# Substitutions in a minibinder against a DUF4174 domain-containing protein

The starting design was a 63-residue minibinder with three helices and a short strand, modelled against a DUF4174 domain-containing protein from an Acidobacteriota bacterium.

Target sequence: MHRASALLLLAVLYPASAPAASCPNVSIHPGVSTIFLQTDFGEKDAASKAYVAGFQEAIKKSTAYCVVEDPRAALFALNLAGIDIAEDHERAALSLVIISEKGTLISHFIRLSSIDNIEKNTQDDMIKVDRMIQRFNRHR

Starting design: MTKEEAEKLDEFVRKRYYELAKYLKINLPKNATIKELIKIIKEFEDEDPEEIIKVLEKLEKEE

Computed backbone of the complex, before any changes:
């Protein structure tokens, strides 16, 4: 299998030496949270791919978050897995895990999404992610 | 939802929840029901996955 489990992916994320990436939508300032995003879906999972692309766009539109390519620079790791459950690839199951810099599990959710509802669902889910991260920051 | 779709969903959900339990160092029974899996990780769920629970409970009852 070409993808590791969520736990193994987190372990792989911490080895040295990925190149630093710039945050294309925001300057890095106090109050902006850096995110490392991992995705896990099959090459033929069209609905899962569409959801992932929509979720990435929702992050990019945020002023509070910046995606980094180096997991050592991230305050949070998001692991987003998906599988198309319909044979026509119009519906997927998605699972998102939110992990702090220190490895604490912040939250998890799982949902179904049709390809027709991707934009709404990714917007809603990013609001949920932001809420969970804000709650975690208040109770550190 | 077809039976084949429900079976794919079951496999995916169980894989993710067992991975989460392993990360949290929680022992899960091999044949846990979907509700048992959810209870173990419930404090980390933002909201209950009611639609998914309904589908997978129906699948479990057919066996």
């Amino acid at each position: 299998m070409h993808r590791a489990s969520a736990l193994l992916l987190l372990a792989v994320l911490y080895p040295a030496s990925a190149p630093a990436a710039s945050c294309p939508n925001v300057s890095i300032h106090p109050g902006v949270s850096t995110i490392f995003l991992q995705t896990d879906f099959g090459e033929k999972d069209a609905a899962s791919k569409a959801y992932v692309a929509g979720f990435q766009e929702a992050i990019k539109k945020s002023t509070a978050y910046c995606v980094v390519e180096d997991p050592r620079a991230a305050l949070f790791a998001l692991n987003l897995a998906g599988i198309d459950i319909a044979e026509d690839h119009e519906r997927a199951a998605l699972s998102l895990v939110i992990i702090s810099e220190k490895g604490t599990l912040i939250s998890h959710f799982i949902r179904l999404s049709s390809i027709d509802n991707i934009e709404k669902n990714t917007q809603d889910d990013m609001i949920k992610v932001d809420r969970m991260i804000q709650r975690f920051n208040r109770h550190r | 939802m077809t039976k084949e779709e429900a079976e794919k969903l079951d496999e995916f959900v169980r894989k993710r929840y067992y991975e989460l339990a392993k990360y949290l160092k929680i022992n899960l029974p091999k044949n846990a029901t979907i509700k048992e899996l959810i209870k173990i990780i419930k404090e980390f769920e933002d909201e209950d996955p009611e639609e998914i629970i309904k589908v997978l409970e129906k699948l479990e009852k057919e066996e």

The binder's first helix lay across the target's strands. Binder F12 covered target A81, G82, I83, A93, L94, S95 and I110, while binder L20, Y23 and L24 reached the region of V97, I99 and L105. The binder's short strand approached the target helix bearing K128 and M132, and its third helix met I110 through L112.

Every structure and effect reported here was computed rather than measured. Each candidate was compared with its parent, the best design up to that point. Substitutions always refer to the binder.

## 1. E5->I + K22->I

The prediction for E5->I + K22->I was much weaker binding. In the first helix, E5 had formed a salt bridge with target R91 beside I85 and A86, whereas K22 had no consistent partner. Isoleucine cannot replace that charge pair, but the candidate could not be placed reliably, leaving the cause uncertain.

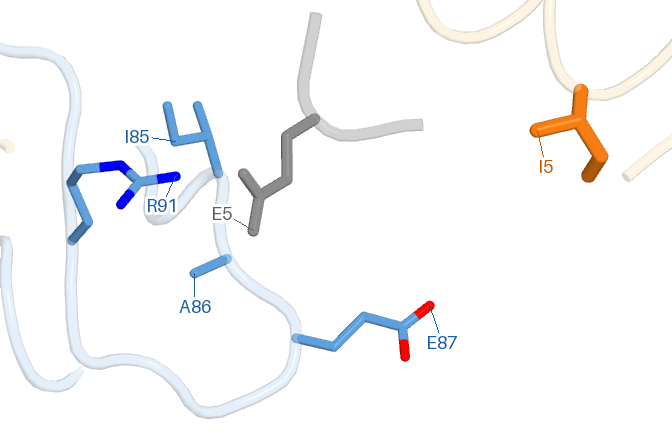
E5->I overlaid on the parent's pose near target I85, A86 and R91, with the old side chain gray, the new one orange and target residues blue. Each close-up shows one of several predicted models, with close polar atoms joined by dashes; some don't hold up in repeat predictions, and the text doesn't count them.

## 2. E5->P + E45->I

With E5->P + E45->I in the binder, predicted affinity fell sharply. The binder adopted a different pose: P5 met target P71 instead of R91, and loop residue 45 traded a hydrogen bond with target H108 for contacts with I83 and I85. Proline removes the charge and can disturb a helix, either of which may have unsettled the original arrangement.

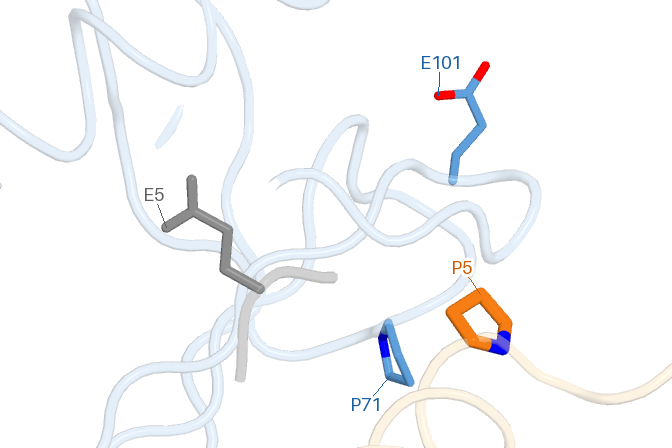
E5->P near target P71 and E101, with the parent laid onto the new pose.

## 3. R16->I + P49->A

Given R16->I + P49->A, modelled binding rose. R16, in the first helix, had hydrogen-bonded to target N79 and S95. The isoleucine instead rested against S95 and I110, and a compact nonpolar group may suit this largely hydrophobic face better than a charge.

Loop residue 49 lost its steady contact with target I110, while binder Y17 gained one and binder K15 paired with target D40. Neither substitution was tested alone, and both were carried forward.

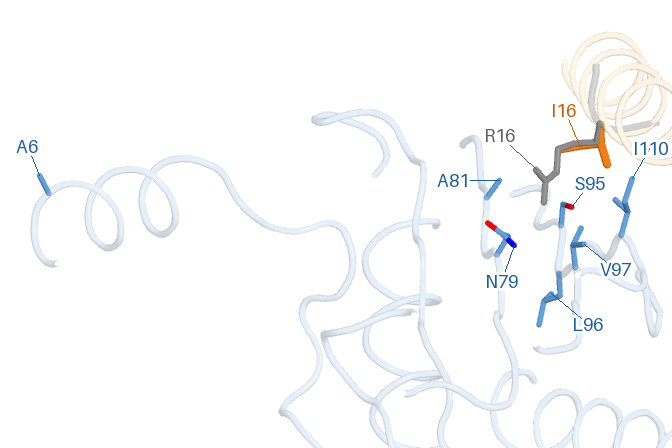
R16->I among target N79, A81, S95 and I110.

## 4. E5->L + K15->P

Carrying E5->L + K15->P, the binder was expected to attach far less firmly. The substitutions removed the charges that paired with target R91 and D40 and put a proline in the middle of the first helix. No dependable pose emerged. All three replacements of E5 had fared poorly, suggesting that the glutamate mattered, although each came with a second change.

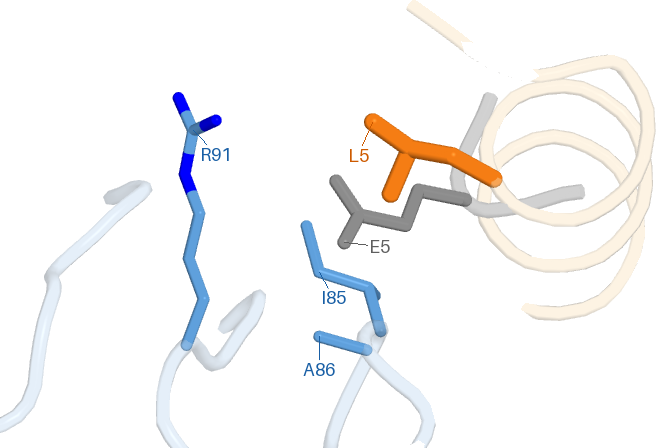
E5->L beside target I85, A86 and R91.

## 5. E45->I + E47->I

Versus the parent, the E45->I + E47->I candidate was predicted to be the stronger binder. E45 had only grazed target H108, whereas I45 settled against L105. In the binder's strand, residue 47 gave up target M132 and a salt bridge with R135 to lie against H108.

Binder D46 gained backbone hydrogen bonding with target H108, and binder Y17 also hydrogen-bonded to that histidine, although the K15 salt bridge was lost. Isoleucine favors extended backbones, so the pair may have helped the two proteins' strands align while covering nonpolar surface. This candidate became the parent.

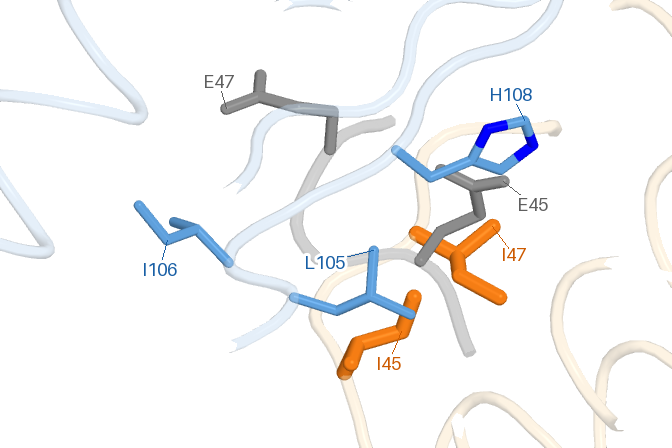
E45->I + E47->I near target L105, I106 and H108, with the parent laid onto the new pose.

## 6. L20->R + A49->I

In short, L20->R + A49->I pointed to much poorer predicted binding. L20, in the first helix, had nestled among target V97, L105 and H108. Arginine kept V97 and hydrogen-bonded to S95 but left the other two. I49 made fuller contact with target I110, while binder F12 lost it. A charge in the leucine's nonpolar site was a plausible cause, though crowding by I49 was also possible.

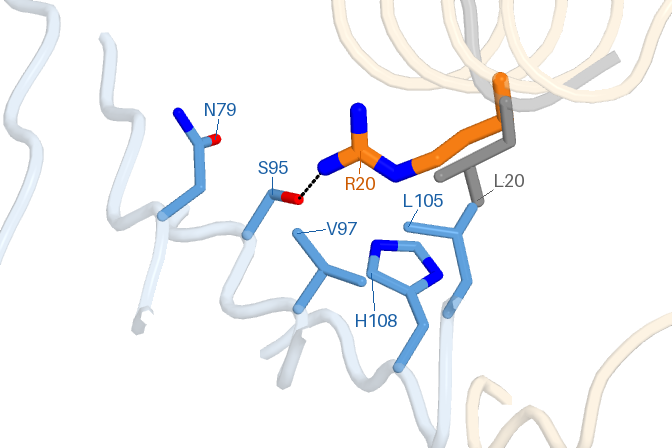
L20->R among target S95, V97, L105 and H108.

## 7. F12->S + D48->W

Introducing F12->S + D48->W lowered predicted affinity steeply. Serine is too small and polar to replace the F12 ring on the target's sheet. D48, in the binder's strand, had made backbone hydrogen bonds with target H108 and I110 and a salt bridge with K128, which bulky, neutral tryptophan cannot form. The candidate had no reliable placement, and either change could have been responsible.

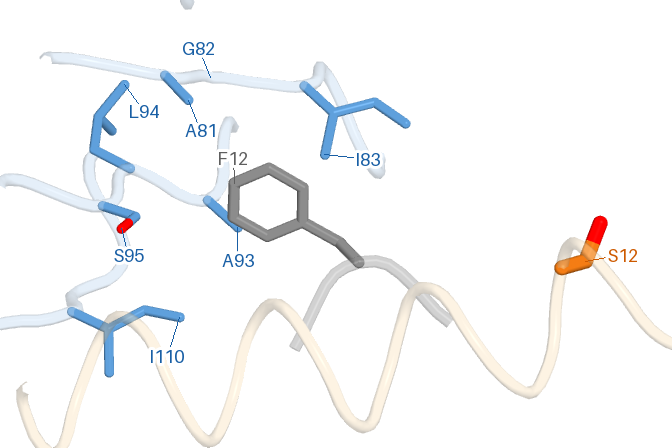
F12->S overlaid on the parent's pose, near target A81, I83, A93, S95 and I110.

## 8. Y23->R + K35->L

Computed binding stayed about level with Y23->R + K35->L. Late in the first helix, arginine lost the tyrosine's hydrogen bond to the backbone of target G103 but still touched L105, presumably through its aliphatic stem. Residue 35, in the second helix, had no regular target contact in either form. The parent was retained.

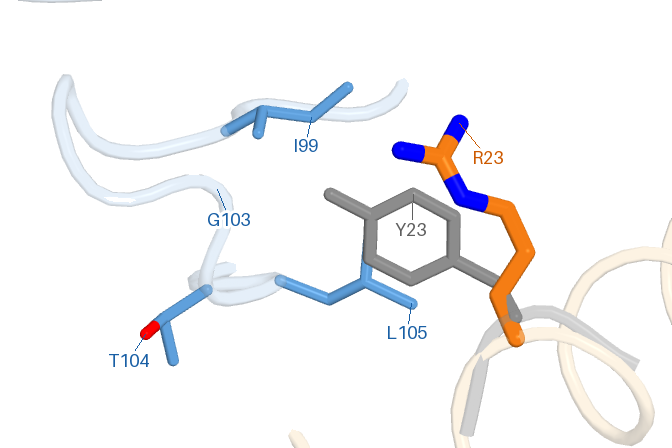
Y23->R beside target I99, G103 and L105.

## 9. M1->L + E51->P

The binder bearing M1->L + E51->P was predicted to hold the target much less firmly. The terminal leucine touched target R91, which methionine had only brushed. In the third helix, E51 had lain against target L112 and hydrogen-bonded to its backbone, and proline did neither. Binder D46 and D48 also lost contacts with target S107 and F109, suggesting that the proline disturbed the neighboring strand.

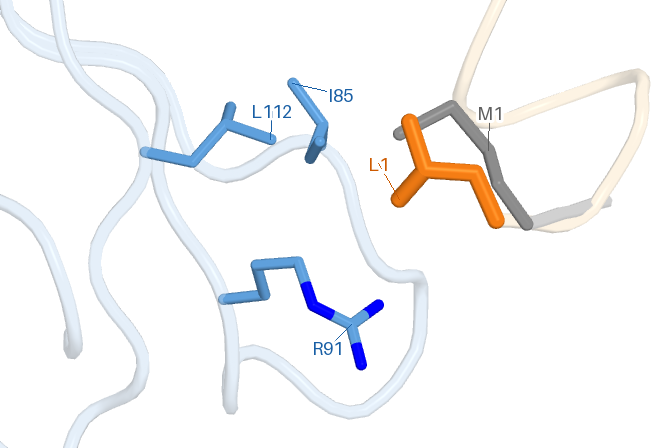
M1->L near target I85, R91 and L112.

## 10. Y23->R + N27->D

The Y23->R + N27->D candidate probably bound about as well as the parent, according to the prediction. R23 again kept target L105 and gave up G103, and loop residue 27 stayed clear of the interface. The hydrogen bond to G103 thus appeared dispensable. Neither substitution was kept.

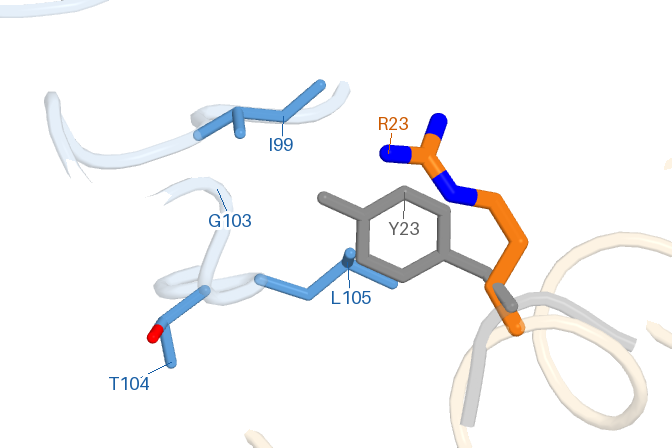
Y23->R near target G103, T104 and L105.

## 11. K8->R + L9->F

The forecast for K8->R + L9->F was little change in binding. In the first helix, R8 stayed against target I85 but lost the lysine's hydrogen bond to the D84 backbone. The larger F9 reached target A93 and I110 as well as L112, while binder F12 lost I110 and Y17 lost H108. Contacts seemed to be redistributed rather than added, and the parent stood.

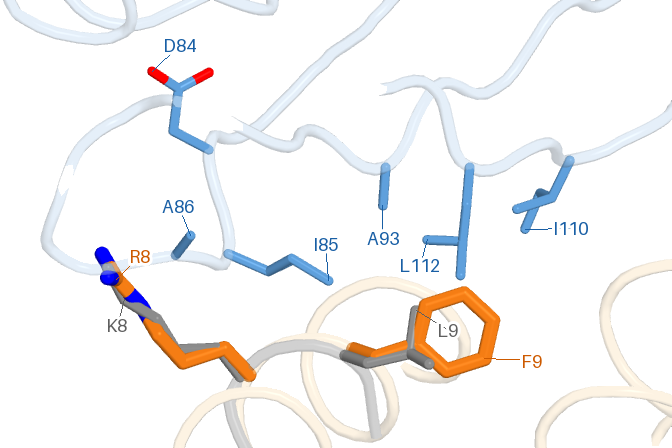
K8->R + L9->F near target D84, I85, A93, I110 and L112.

## 12. I16->P + Y23->L

When I16->P + Y23->L entered the binder, expected affinity fell. L23 preserved the contact with target L105, but P16 only skimmed S95 and H108. Binder K8, L9 and L20 lost their packing against target I85, L112 and V97, respectively. Losses spread along the first helix were consistent with distortion by proline, which lacks the amide hydrogen that a helix needs.

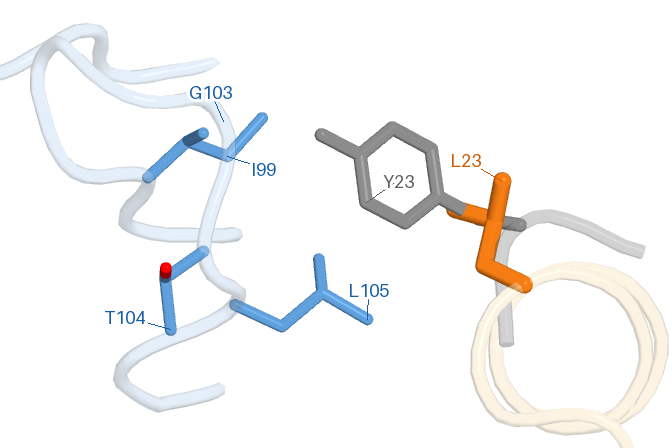
Y23->L beside target I99, G103 and L105.

## 13. L20->R + A32->P

Modelled binding dropped heavily with L20->R + A32->P. Arginine again exchanged target L105 and H108 for a hydrogen bond with S95, and loop residue 32 remained outside the interface. Binder Y23 lost both its partners, and binder E19 came close to the like-charged target D40. Two large losses sharing L20->R strengthened the inference that this site favors a nonpolar residue.

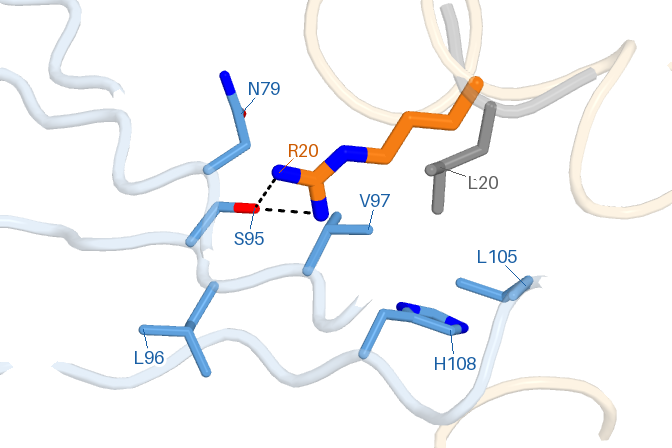
L20->R near target N79, S95, V97, L105 and H108.

## 14. K8->D + D46->N

With K8->D + D46->N, the binder was expected to attach less firmly. The short aspartate lost the hydrogen bond to target D84 and scarcely reached I85, and binder L9 lost target L112. In the strand, N46 kept its backbone pairing with target H108 but no longer rested on S107. Placing a negative charge near target D84 may have contributed, though the two effects were not separated.

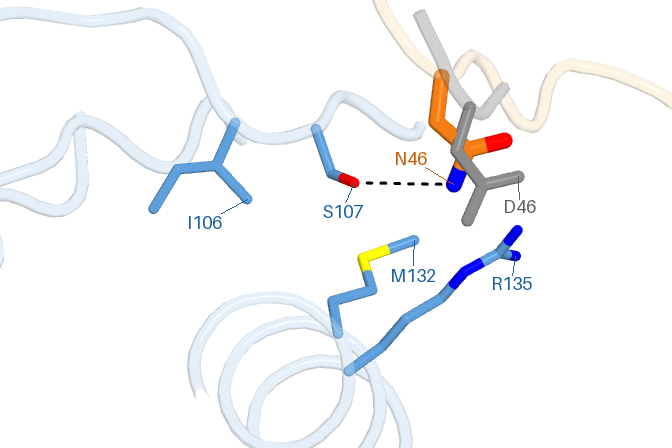
D46->N near target S107, M132 and R135.

## 15. Y23->F + D46->E

Against the parent, Y23->F + D46->E gave a predicted binder of similar strength. F23 retained target L105 without the hydroxyl that had bonded to G103. The longer E46 kept the strand pairing, touched target M132 and formed a salt bridge with R135. These additions brought no clear net benefit, and the parent was kept.

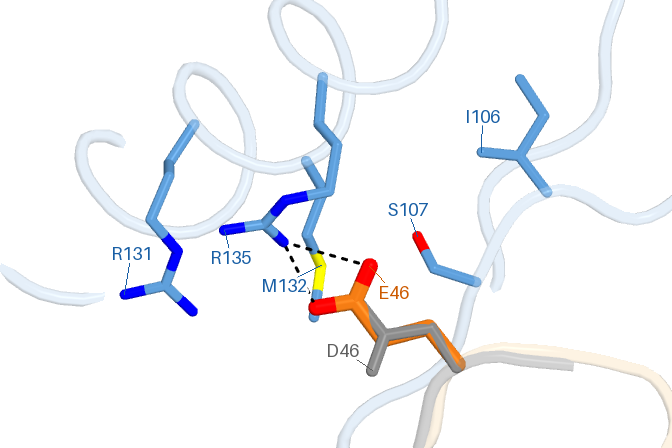
D46->E near target S107, M132 and R135.

## 16. I16->S + D46->L

For I16->S + D46->L, the predicted result was essentially unchanged binding. S16 made only glancing contact with the target's sheet. L46 lay against target R135 and made a backbone hydrogen bond with S107 in place of H108.

Position 46 apparently did not require a charge, which cast more suspicion on K8->D in candidate 14. Likewise, tolerance of serine at 16 suggested that proline's problem lay in the backbone. The parent was unchanged.

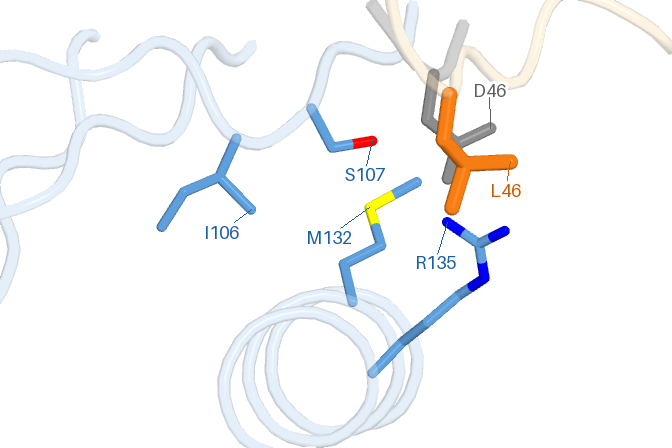
D46->L near target I106, S107 and R135.

## 17. Y23->R + L56->F

Putting Y23->R + L56->F into the binder raised its predicted affinity. R23 kept target L105 and lost G103, as before, while residue 56 in the third helix had no steady target contact as leucine or phenylalanine. Binder D48 moved against target K128, but it had also done so in candidate 8 without benefit.

The contacts therefore did not explain the gain. Since Y23->R had been neutral in two other pairings, F56 may have helped through the binder's own packing, but it was never tested alone. Both substitutions were carried forward.

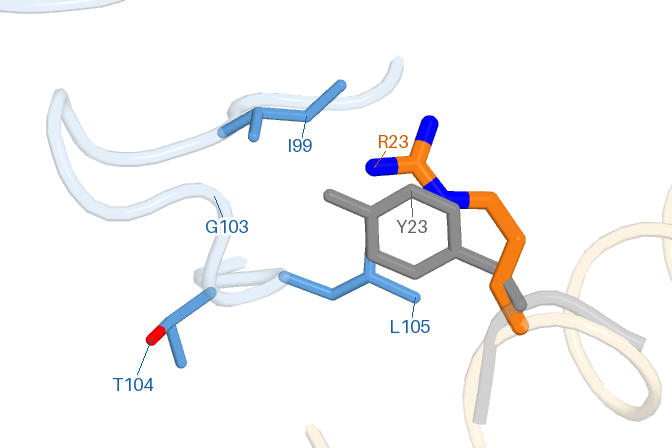
Y23->R near target I99, G103 and L105.

## 18. D48->S + E51->I

Given D48->S + E51->I, computed binding dropped severely. Serine removed the charge that paired with target K128, and isoleucine could not supply the glutamate's side-chain hydrogen bond to the L112 backbone. No trustworthy pose was obtained. Both positions had featured in earlier large losses, suggesting that these polar contacts helped locate the strand and third helix.

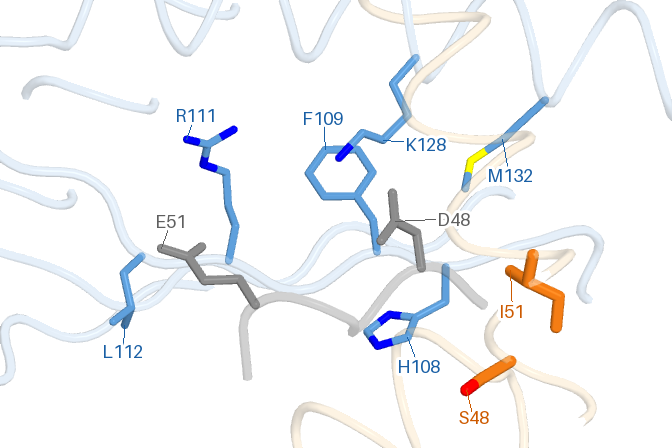
D48->S + E51->I overlaid on the parent's pose, near target H108, F109, L112 and K128.

## Final design and target preferences

Candidate 17 was the best overall, with a confidently modelled interface and far stronger predicted binding than the starting design. It carried R16->I + Y23->R + E45->I + E47->I + P49->A + L56->F.

Final design: MTKEEAEKLDEFVRKIYYELAKRLKINLPKNATIKELIKIIKEFIDIDAEEIIKVFEKLEKEE

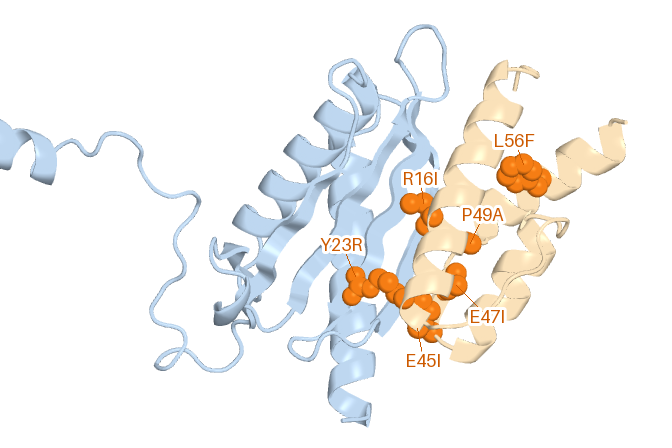
The final complex, with the target pale blue, the binder pale orange and side chains that differ from the start shown as orange spheres.

The predictions favored an unbroken first helix presenting nonpolar side chains to the target's sheet: an aromatic ring at binder position 12 over A81, I83, A93 and I110, and leucine at 20 against V97 and H108. They also favored a binder strand paired with the backbone of target H108 and I110, with isoleucines at 45 and 47 covering L105 and H108. Around this core, the preferred designs kept binder E5 for target R91, D48 for K128, E51 for the L112 backbone, and a long basic side chain at 8 beside D84 and I85.

Binder positions 16, 23 and 46 tolerated varied side chains. Because substitutions came in pairs, each preference remains an inference, but the predictions argued against proline in the interface helices, arginine at 20, aspartate at 8, a small polar residue at 12, and loss of the acidic side chains at 5, 48 and 51.